# Tuning an antibody Fv against Cgi121

The target is the regulatory protein Cgi121 from Methanocaldococcus jannaschii. The site combines one face of a helix, the loop that follows it and a short stretch near the N-terminus, and it is rich in charged side chains.

Target sequence: MIIRGIRGARINNEIFNLGLKFQILNADVVATKKHVLHAINQAKTKKPIAKSFWMEILVRASGQRQIHEAIKIIGAKDGNVCLICEDEETFRKIYELIGGEIDDSVLEINEDKERLIREIFKIRGFGNVVERVLEKIALIELKKE

Starting Fv: VH: QVQLQESGPGLVKPSETLSLTCTVSGFSVSSYRLHWVRQAPGKGLEWLGVINPDGNTYYNTPFTSRLTISVDTSKNQFSLKLSSVTAADTAVYYCARSENNAFLHWGQGTLVTVSS VL: EIVLTQSPDFQSVTPKEKVTITCRASQSIGFLLHWYQQKPDQSPKLLIKHASTLLSGIPSRFSGSGSGTDFTLTINSLEAEDAATYYCQQFDSKPWTFGQGTKLEIK

In silico complex, binder last:
């Protein structure tokens, strides 16, 4: 499984029609690679909310149980994205369609990004934002459908 | 057609600032990732750095304290300034445009010699 | 920083021969490698992107293969115009780096 940040991607809606095993997130909402790895682990080990493993990653990363809210919150837009692919061949095919600069630094926290993440995940206080996001997505199991 | 052309002094004194301009045509400097690459005489290619459309820059490690890459959108140009030069900075300097991390379009290169 | 090591540094070759140039990365870079050709007094020219994709207009005698750490550029029937220096370049992580180059000369 491959996880890469991409700066300046252009989302080509054709990527969703190729039957490929991938997920693509808005990197501006991603609290480092740890956030993504945690969501992947939940998608492997918890009772599914979504019908596909790849959509489950997005749902878990969003901290939401409702798929439409999850997509609204962390679904990829043109710009900085986190591309998650099953293998190198999938990564190559998707990357050739969306372009951009491979740059894992888009997954890191900065001041503007931390402010947005705290607002989206409703994190209060001055604690480590990454750990607080991991706590929020872990608590999705306790939320009533 | 896409074209890039380097210009600037061919001779720079040690300790001074090397200043080059890349004039482009067929595209806007604000829309693409733009790079400087150099090649010392008889040596290989060395990537110096990039400026992205959002203004973000990244400089190769040996140059982080000496290199500035900037854009002048009104002239459709981007530039390199390399401070405190030595003879080791003698090279052919290329400007280049990348697409999906590939250098498809290069300038012709300009030789800059650092000598007293 | 990712070091790219090419082999050989130099090779004198006869037209029509098959030529193989290798590039080894100091860590895995997947398919994130390009090959360039540079003729004397010219700018580099992109030949092959993403390890194996031949650019439009490049002769089919050129091919690329490999992934991970080991990559190969092949010229299946060398032409005199192929005398040049060849560079691999990685774009897996910054700083982007080039191999030291392989110079091909005609015997």
């Amino acid at each position: 499984m491959i996880i890469r940040g991409i700066r300046g991607a252009r989302i080509n809606n054709e990527i969703f029609n190729l039957g490929l095993k991938f997920q693509i997130l808005n990197a501006d909402v991603v609290a480092t690679k740890k956030h993504v790895l945690h969501a992947i682990n939940q998608a492997k080990t918890k009772k599914p909310i979504a019908k596909s493993f790849w959509m489950e990653i997005l749902v878990r990363a969003s901290g939401q149980r409702q798929i439409h809210e999850a997509i609204k919150i962390i679904g990829a837009k043109d710009g900085n994205v986190c591309l998650i692919c099953e293998d190198e061949e999938t990564f190559r095919k998707i990357y050739e369609l969306i372009g951009g600069e491979i740059d894992d630094s888009v997954l890191e926290i900065n001041e503007d990004k931390e402010r947005l993440i705290r607002e989206i995940f409703k994190i209060r206080g001055f604690g480590n934002v990454v750990e607080r996001v991991l706590e929020k997505i872990a608590l999705i199991e306790l939320k009533k459908e | 057609q896409v074209q890039l052309q380097e210009s600037g002094p061919g001779l720079v004194k040690p300790s001074e600032t090397l200043s080059l301009t890349c004039t482009v045509s067929g595209f806007s400097v604000s829309s693409y990732r733009l790079h400087w690459v150099r090649q010392a005489p008889g040596k290989g290619l060395e990537w110096l750095g990039v400026i992205n459309p959002d203004g973000n820059t990244y400089y190769n490690t040996p140059f982080t304290s000496r290199l500035t890459i900037s854009v002048d959108t009104s002239k459709n140009q981007f530039s390199l300034k390399l401070s405190s030069v030595t003879a080791a900075d003698t090279a052919v300097y290329y400007c280049a445009r990348s697409e999906n991390n590939a250098f498809l379009h290069w300038g012709q290169g300009t030789l800059v010699t650092v000598s007293s | 920083e990712i070091v790219l090591t090419q082999s050989p540094d130099f090779q004198s070759v006869t037209p029509k021969e098959k030529v193989t140039i290798t590039c080894r990365a100091s860590q895995s870079i997947g398919f994130l490698l390009h090959w360039y050709q540079q003729k004397p007094d010219q700018s580099p020219k992109l030949l092959i992107k993403h390890a194996s994709t031949l650019l439009s207009g490049i002769p089919s005698r050129f091919s690329g293969s490999g992934s991970g750490t080991d990559f190969t550029l092949t010229i299946n029937s060398l032409e005199a115009e192929d005398a040049a220096t060849y560079y691999c370049q990685q774009f897996d992580s910054k700083p982007w780096t080039f191999g030291q180059g392989t110079k091909l000369e005609i015997k």

Numbering runs sequentially along each chain and follows no antibody scheme. The structures and every shift in binding below are computed, and none has been checked by measurement. Each mutant is built on the best design so far, called the working design.

## Heavy CDR3 and the surrounding loops

The first mutant changes heavy Asn101 to Met and light Trp96 to Asn. Both original residues rest against target Glu101, and the asparagine also hydrogen-bonds to target Tyr95. Under these changes, predicted binding is essentially unaffected, so the starting design stays.

Met still touches target Glu101 but loses the hydrogen bond, while light Asn96 makes no lasting contact. Light Phe31 gains a backbone hydrogen bond to target Glu88, which may offset some of the losses.

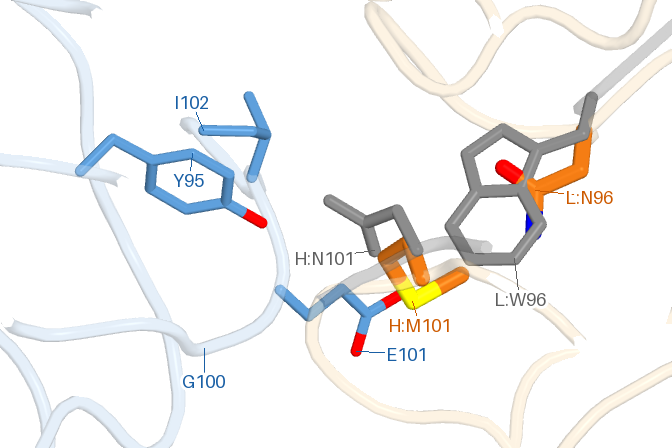
Heavy Asn101 to Met and light Trp96 to Asn, with old side chains gray, new ones orange, and target Tyr95, Gly100, Glu101 and Ile102 blue. The close-ups each come from a single predicted structure, whose polar contacts are dashed; only those that persist from model to model count as bonds in the text.

Heavy Asn101 to Asp replaces the same amide, between target Tyr95 and Glu101, with an acid. Introduce it and what you get is a predicted decline in binding. Asp bonds to the backbone of target Ile102, but loses Tyr95 and sits close to Glu101, whose salt bridge with light Lys94 disappears. Repulsion between the two carboxylates is the likely cost.

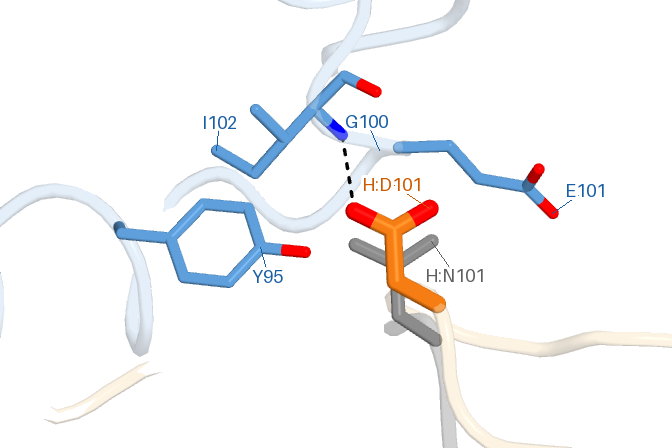
Heavy Asn101 to Asp, beside target Tyr95, Gly100, Glu101 and Ile102.

Next come heavy Arg33 to Gln and light His50 to Arg. The old arginine lies against target Gly100 and Glu101, while the histidine hydrogen-bonds to target Glu96 and, through its backbone, to target Arg92. Summary for the pair: a predicted improvement, and both enter the working design.

Heavy Gln33 stays against target Glu101. Light Arg50 keeps the backbone bond, leans on target Tyr95 and forms a salt bridge with target Glu96. That bridge is a tempting explanation, but this mutant alone cannot say which change helps.

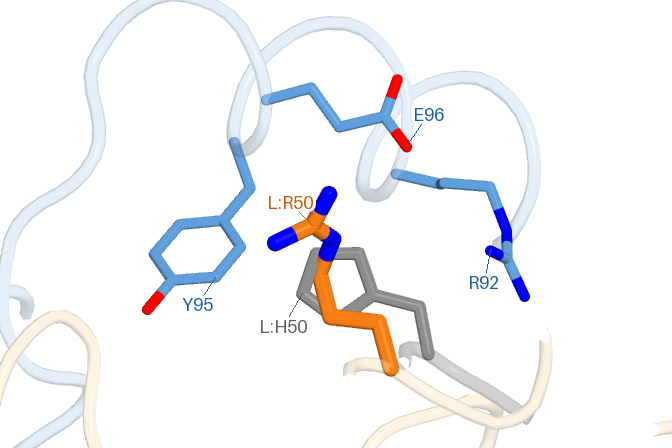
Light His50 to Arg, with target Arg92, Tyr95 and Glu96.

Heavy Asn101 to Arg is paired with light Gly30 to Tyr. The asparagine now hydrogen-bonds to target Glu101 through its own backbone and also bonds to the backbone of target Ile102; the glycine only grazes target Glu88. Versus the working design, this mutant is predicted to bind far worse.

Light Tyr30 covers target Ile2, Glu88 and Phe91, while heavy Arg101 trades the loop contacts for a bond to the backbone of target Glu96. Heavy Asp54 also loses its salt bridge with target Arg7. The added bulk may shift the whole pose, though either change could be responsible.

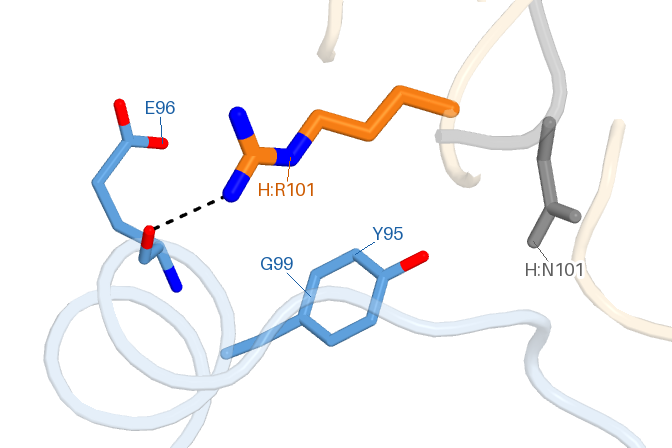
Heavy Asn101 to Arg, with the old binder overlaid on the new pose, near target Tyr95, Glu96 and Gly99.

## Around target Arg92 and Arg7

Light Ser52 to Arg lengthens a residue that just brushes target Arg92. Relative to the working design, it is expected to be detrimental to binding. The new arginine lies against target Arg92, and like-charge repulsion probably outweighs the added contact.

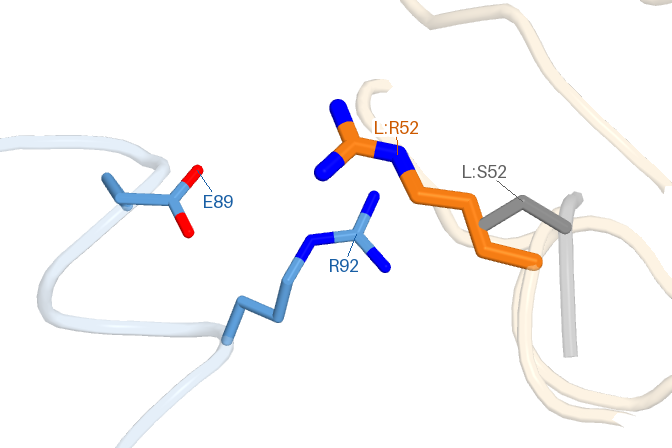
Light Ser52 to Arg, near target Glu89 and Arg92.

Another mutant combines heavy Asn52 to Asp with heavy Asn101 to Phe. The former asparagine touches target Arg7, and the latter holds target Glu101 and Ile102. Flagging this pair: predicted to be far looser than the working design. No reliable pose emerges, so there are no new contacts to interpret. A ring may fit poorly against the target loop, but that is a guess.

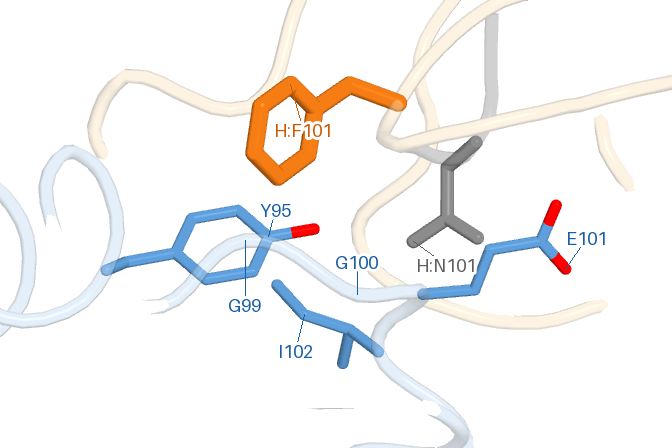
Heavy Asn101 to Phe, with target Tyr95 and Gly99 through Ile102.

Heavy Asn52 to Asp is then made alone, at the same contact with target Arg7. Under this change, modelled binding is probably worse. Asp does form a salt bridge with that arginine, but contacts with target Glu88, Gly99 and Ile102 drop away elsewhere. Heavy Asp54 already pairs with target Arg7, so a second acid may add too little to repay the cost of shedding its water.

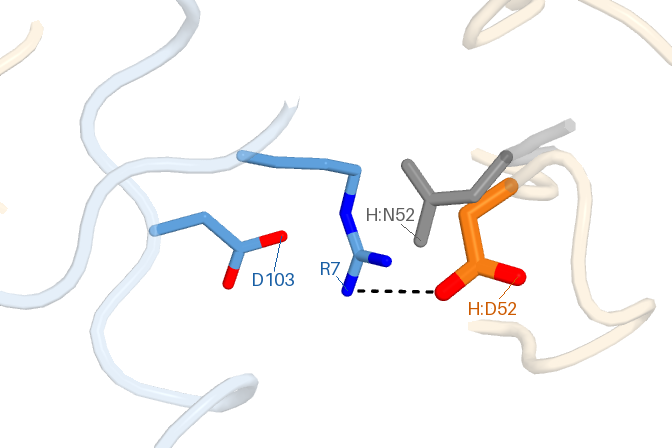
Heavy Asn52 to Asp, with target Arg7 and Asp103.

## Where the target helix meets the loop

Heavy Gln33 to Arg comes with heavy Asn100 to Gln. The old glutamine touches target Glu101; the old asparagine touches target Gly99 and hydrogen-bonds with target Gly100 and Glu101. Introduce both and what you get is no clear shift in predicted binding, so neither is kept.

Heavy Arg33 forms a salt bridge with target Glu101 and bonds to the backbone of target Arg7, while heavy Gln100 bonds to the backbone of target Tyr95. The bridge from heavy Asp54 to target Arg7 is lost, so gains and losses may cancel.

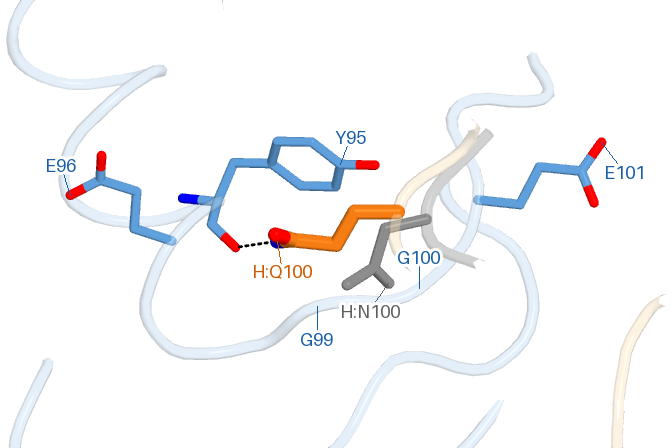
Heavy Asn100 to Gln, with target Tyr95, Glu96, Gly99, Gly100 and Glu101.

Light Arg50 to His restores the starting residue, replacing a side chain that touches target Tyr95 and pairs with target Glu96. Summary for this reversion: a computed improvement, and it is carried forward.

Histidine keeps the contact with target Tyr95 and the backbone bond to target Arg92. The salt bridge goes, but heavy Asn100, heavy Asn101 and light Thr53 gain hydrogen bonds, suggesting that the compact ring lets other residues settle. The working design now differs from the start only by heavy Gln33, which therefore appears to account for the earlier gain.

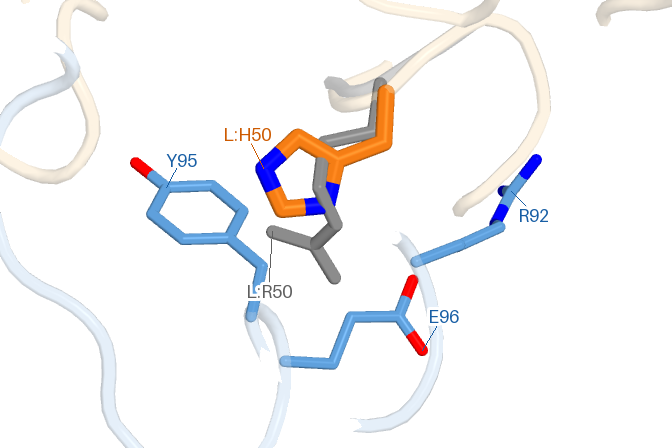
Light Arg50 to His, with target Arg92, Tyr95 and Glu96.

## The CDR3 contacts at target Arg4 and Glu101

Light Asp92 to Tyr alters a residue that holds target Arg4 by a salt bridge and a backbone hydrogen bond. Versus the working design, the mutant is predicted to bind worse. Tyrosine retains only the backbone bond, so the missing charge pair is the likely reason.

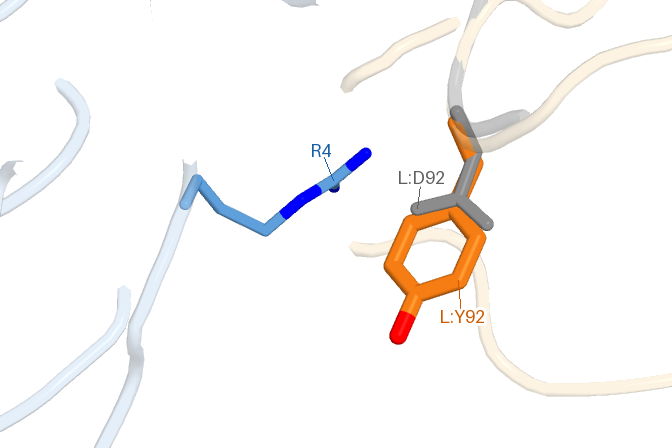
Light Asp92 to Tyr, beside target Arg4.

Heavy Asn101 to Met now appears alone. In this background the asparagine both nestles against and hydrogen-bonds with target Glu101 and Ile102. The change is expected to be strongly detrimental relative to the working design.

Met merely touches target Glu101, and neighbouring heavy Ser98 and Asn100 lose hydrogen bonds too. Met was tolerated in the first mutant, perhaps because the asparagine was less engaged with the loop then, or because the accompanying light chain change compensated.

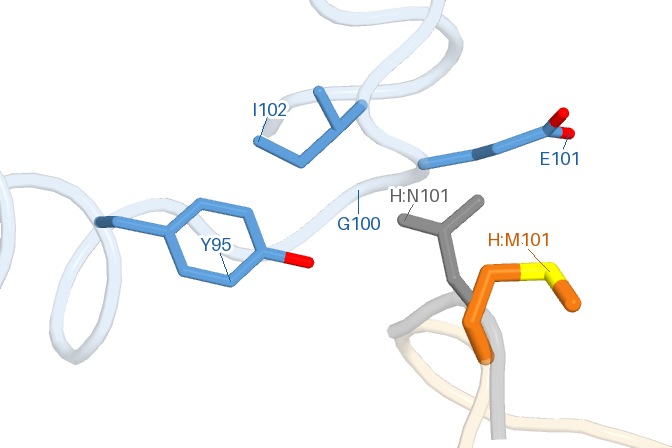
Heavy Asn101 to Met, with target Tyr95, Gly100, Glu101 and Ile102.

## The light chain along the helix

Light His50 to Asn removes the ring that rests on target Tyr95. Flagging this change: probably looser than the working design in the prediction. Asn keeps the backbone bond to target Arg92 and adds a hydrogen bond to target Glu96, but leaves the tyrosine. That polar contact may be a poor trade for ring packing.

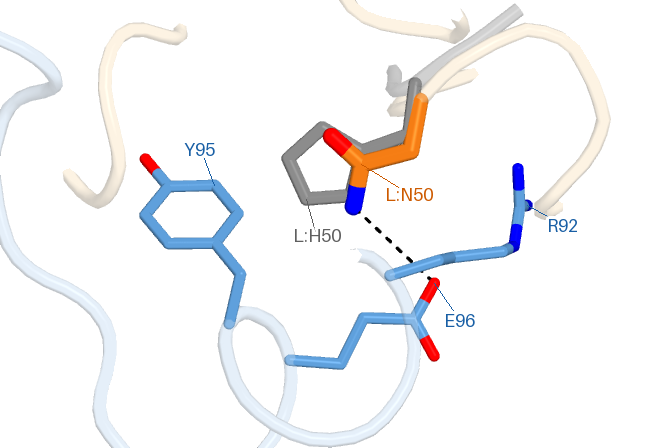
Light His50 to Asn, with target Arg92, Tyr95 and Glu96.

Light Gly30 to Tyr and light His50 to Trp enlarge residues that respectively skim target Glu88 and contact target Arg92 and Tyr95. Under these changes, computed binding is worse. Light Tyr30 reaches target Ile2 and Glu88, and light Trp50 spans target Tyr95 and Glu96, yet heavy Ser98 and Asn100 lose hydrogen bonds. One or both rings may unseat the heavy chain.

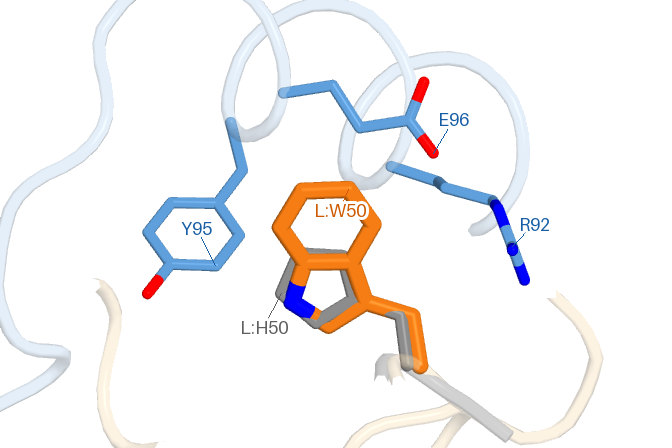
Light His50 to Trp, with target Arg92, Tyr95 and Glu96.

Light Gly30 to Ser is combined with light Phe91 to Ser. The glycine hardly reaches target Glu88, and the phenylalanine sits against target Ile102. Introduce the two serines and what you get is a slight improvement in predicted binding, so both are kept.

Light Ser30 hydrogen-bonds to target Glu88, while light Ser91 has no stable target contact. Elsewhere, heavy Gln33 gains a bond to target Asp103 and heavy Asn101 one to target Tyr95. The new serine bond or the freed space could explain the gain, but the two changes cannot be separated.

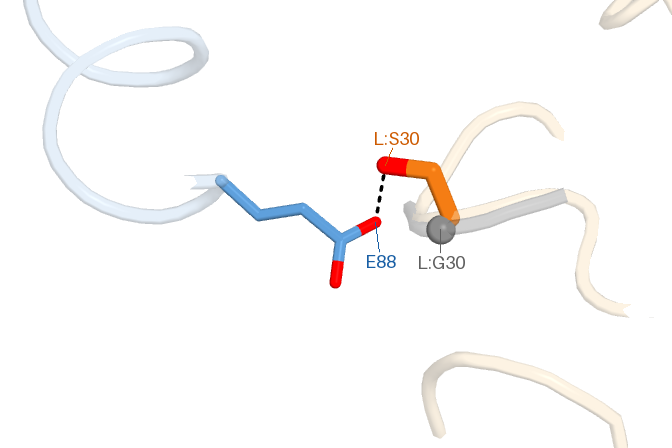
Light Gly30 to Ser, beside target Glu88.

## The whole interface

The best design overall is: VH: QVQLQESGPGLVKPSETLSLTCTVSGFSVSSYQLHWVRQAPGKGLEWLGVINPDGNTYYNTPFTSRLTISVDTSKNQFSLKLSSVTAADTAVYYCARSENNAFLHWGQGTLVTVSS VL: EIVLTQSPDFQSVTPKEKVTITCRASQSISFLLHWYQQKPDQSPKLLIKHASTLLSGIPSRFSGSGSGTDFTLTINSLEAEDAATYYCQQSDSKPWTFGQGTKLEIK

It carries heavy Arg33 to Gln, light Gly30 to Ser and light Phe91 to Ser. It is predicted to bind far better than the start, with a confidently modelled interface.

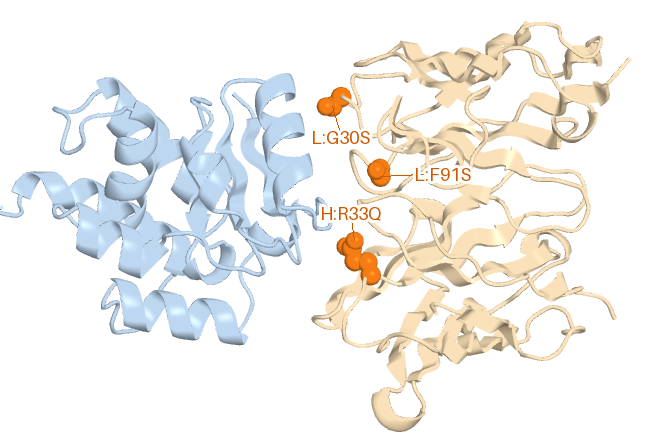
The final complex, with the target pale blue, the binder pale orange and side chains that differ from the start as orange spheres.

Against the target loop from Gly100 to Asp103, the predictions favor neutral hydrogen-bonding side chains: heavy Gln33, Ser98, Asn100 and especially Asn101. Around them, they favor one charged partner for each of three target residues: heavy Asp54 for Arg7, light Asp92 for Arg4 and light Lys94 for Asp103. Along the helix, the favored design sets the rings of light Phe31 and His50 against target Tyr95, with small polar light Ser30 and Ser52 facing target Glu88 and Arg92.

The predictions argue against an acid beside target Glu101, a base beside target Arg92, removing the acid at target Arg4 and, probably, adding a second one at target Arg7. They also discourage bulk at heavy 101 and light 50, and possibly at light 30, where tyrosine is never tried alone. An extra salt bridge or a larger ring seems worthwhile here only if the rest of the interface stays in place.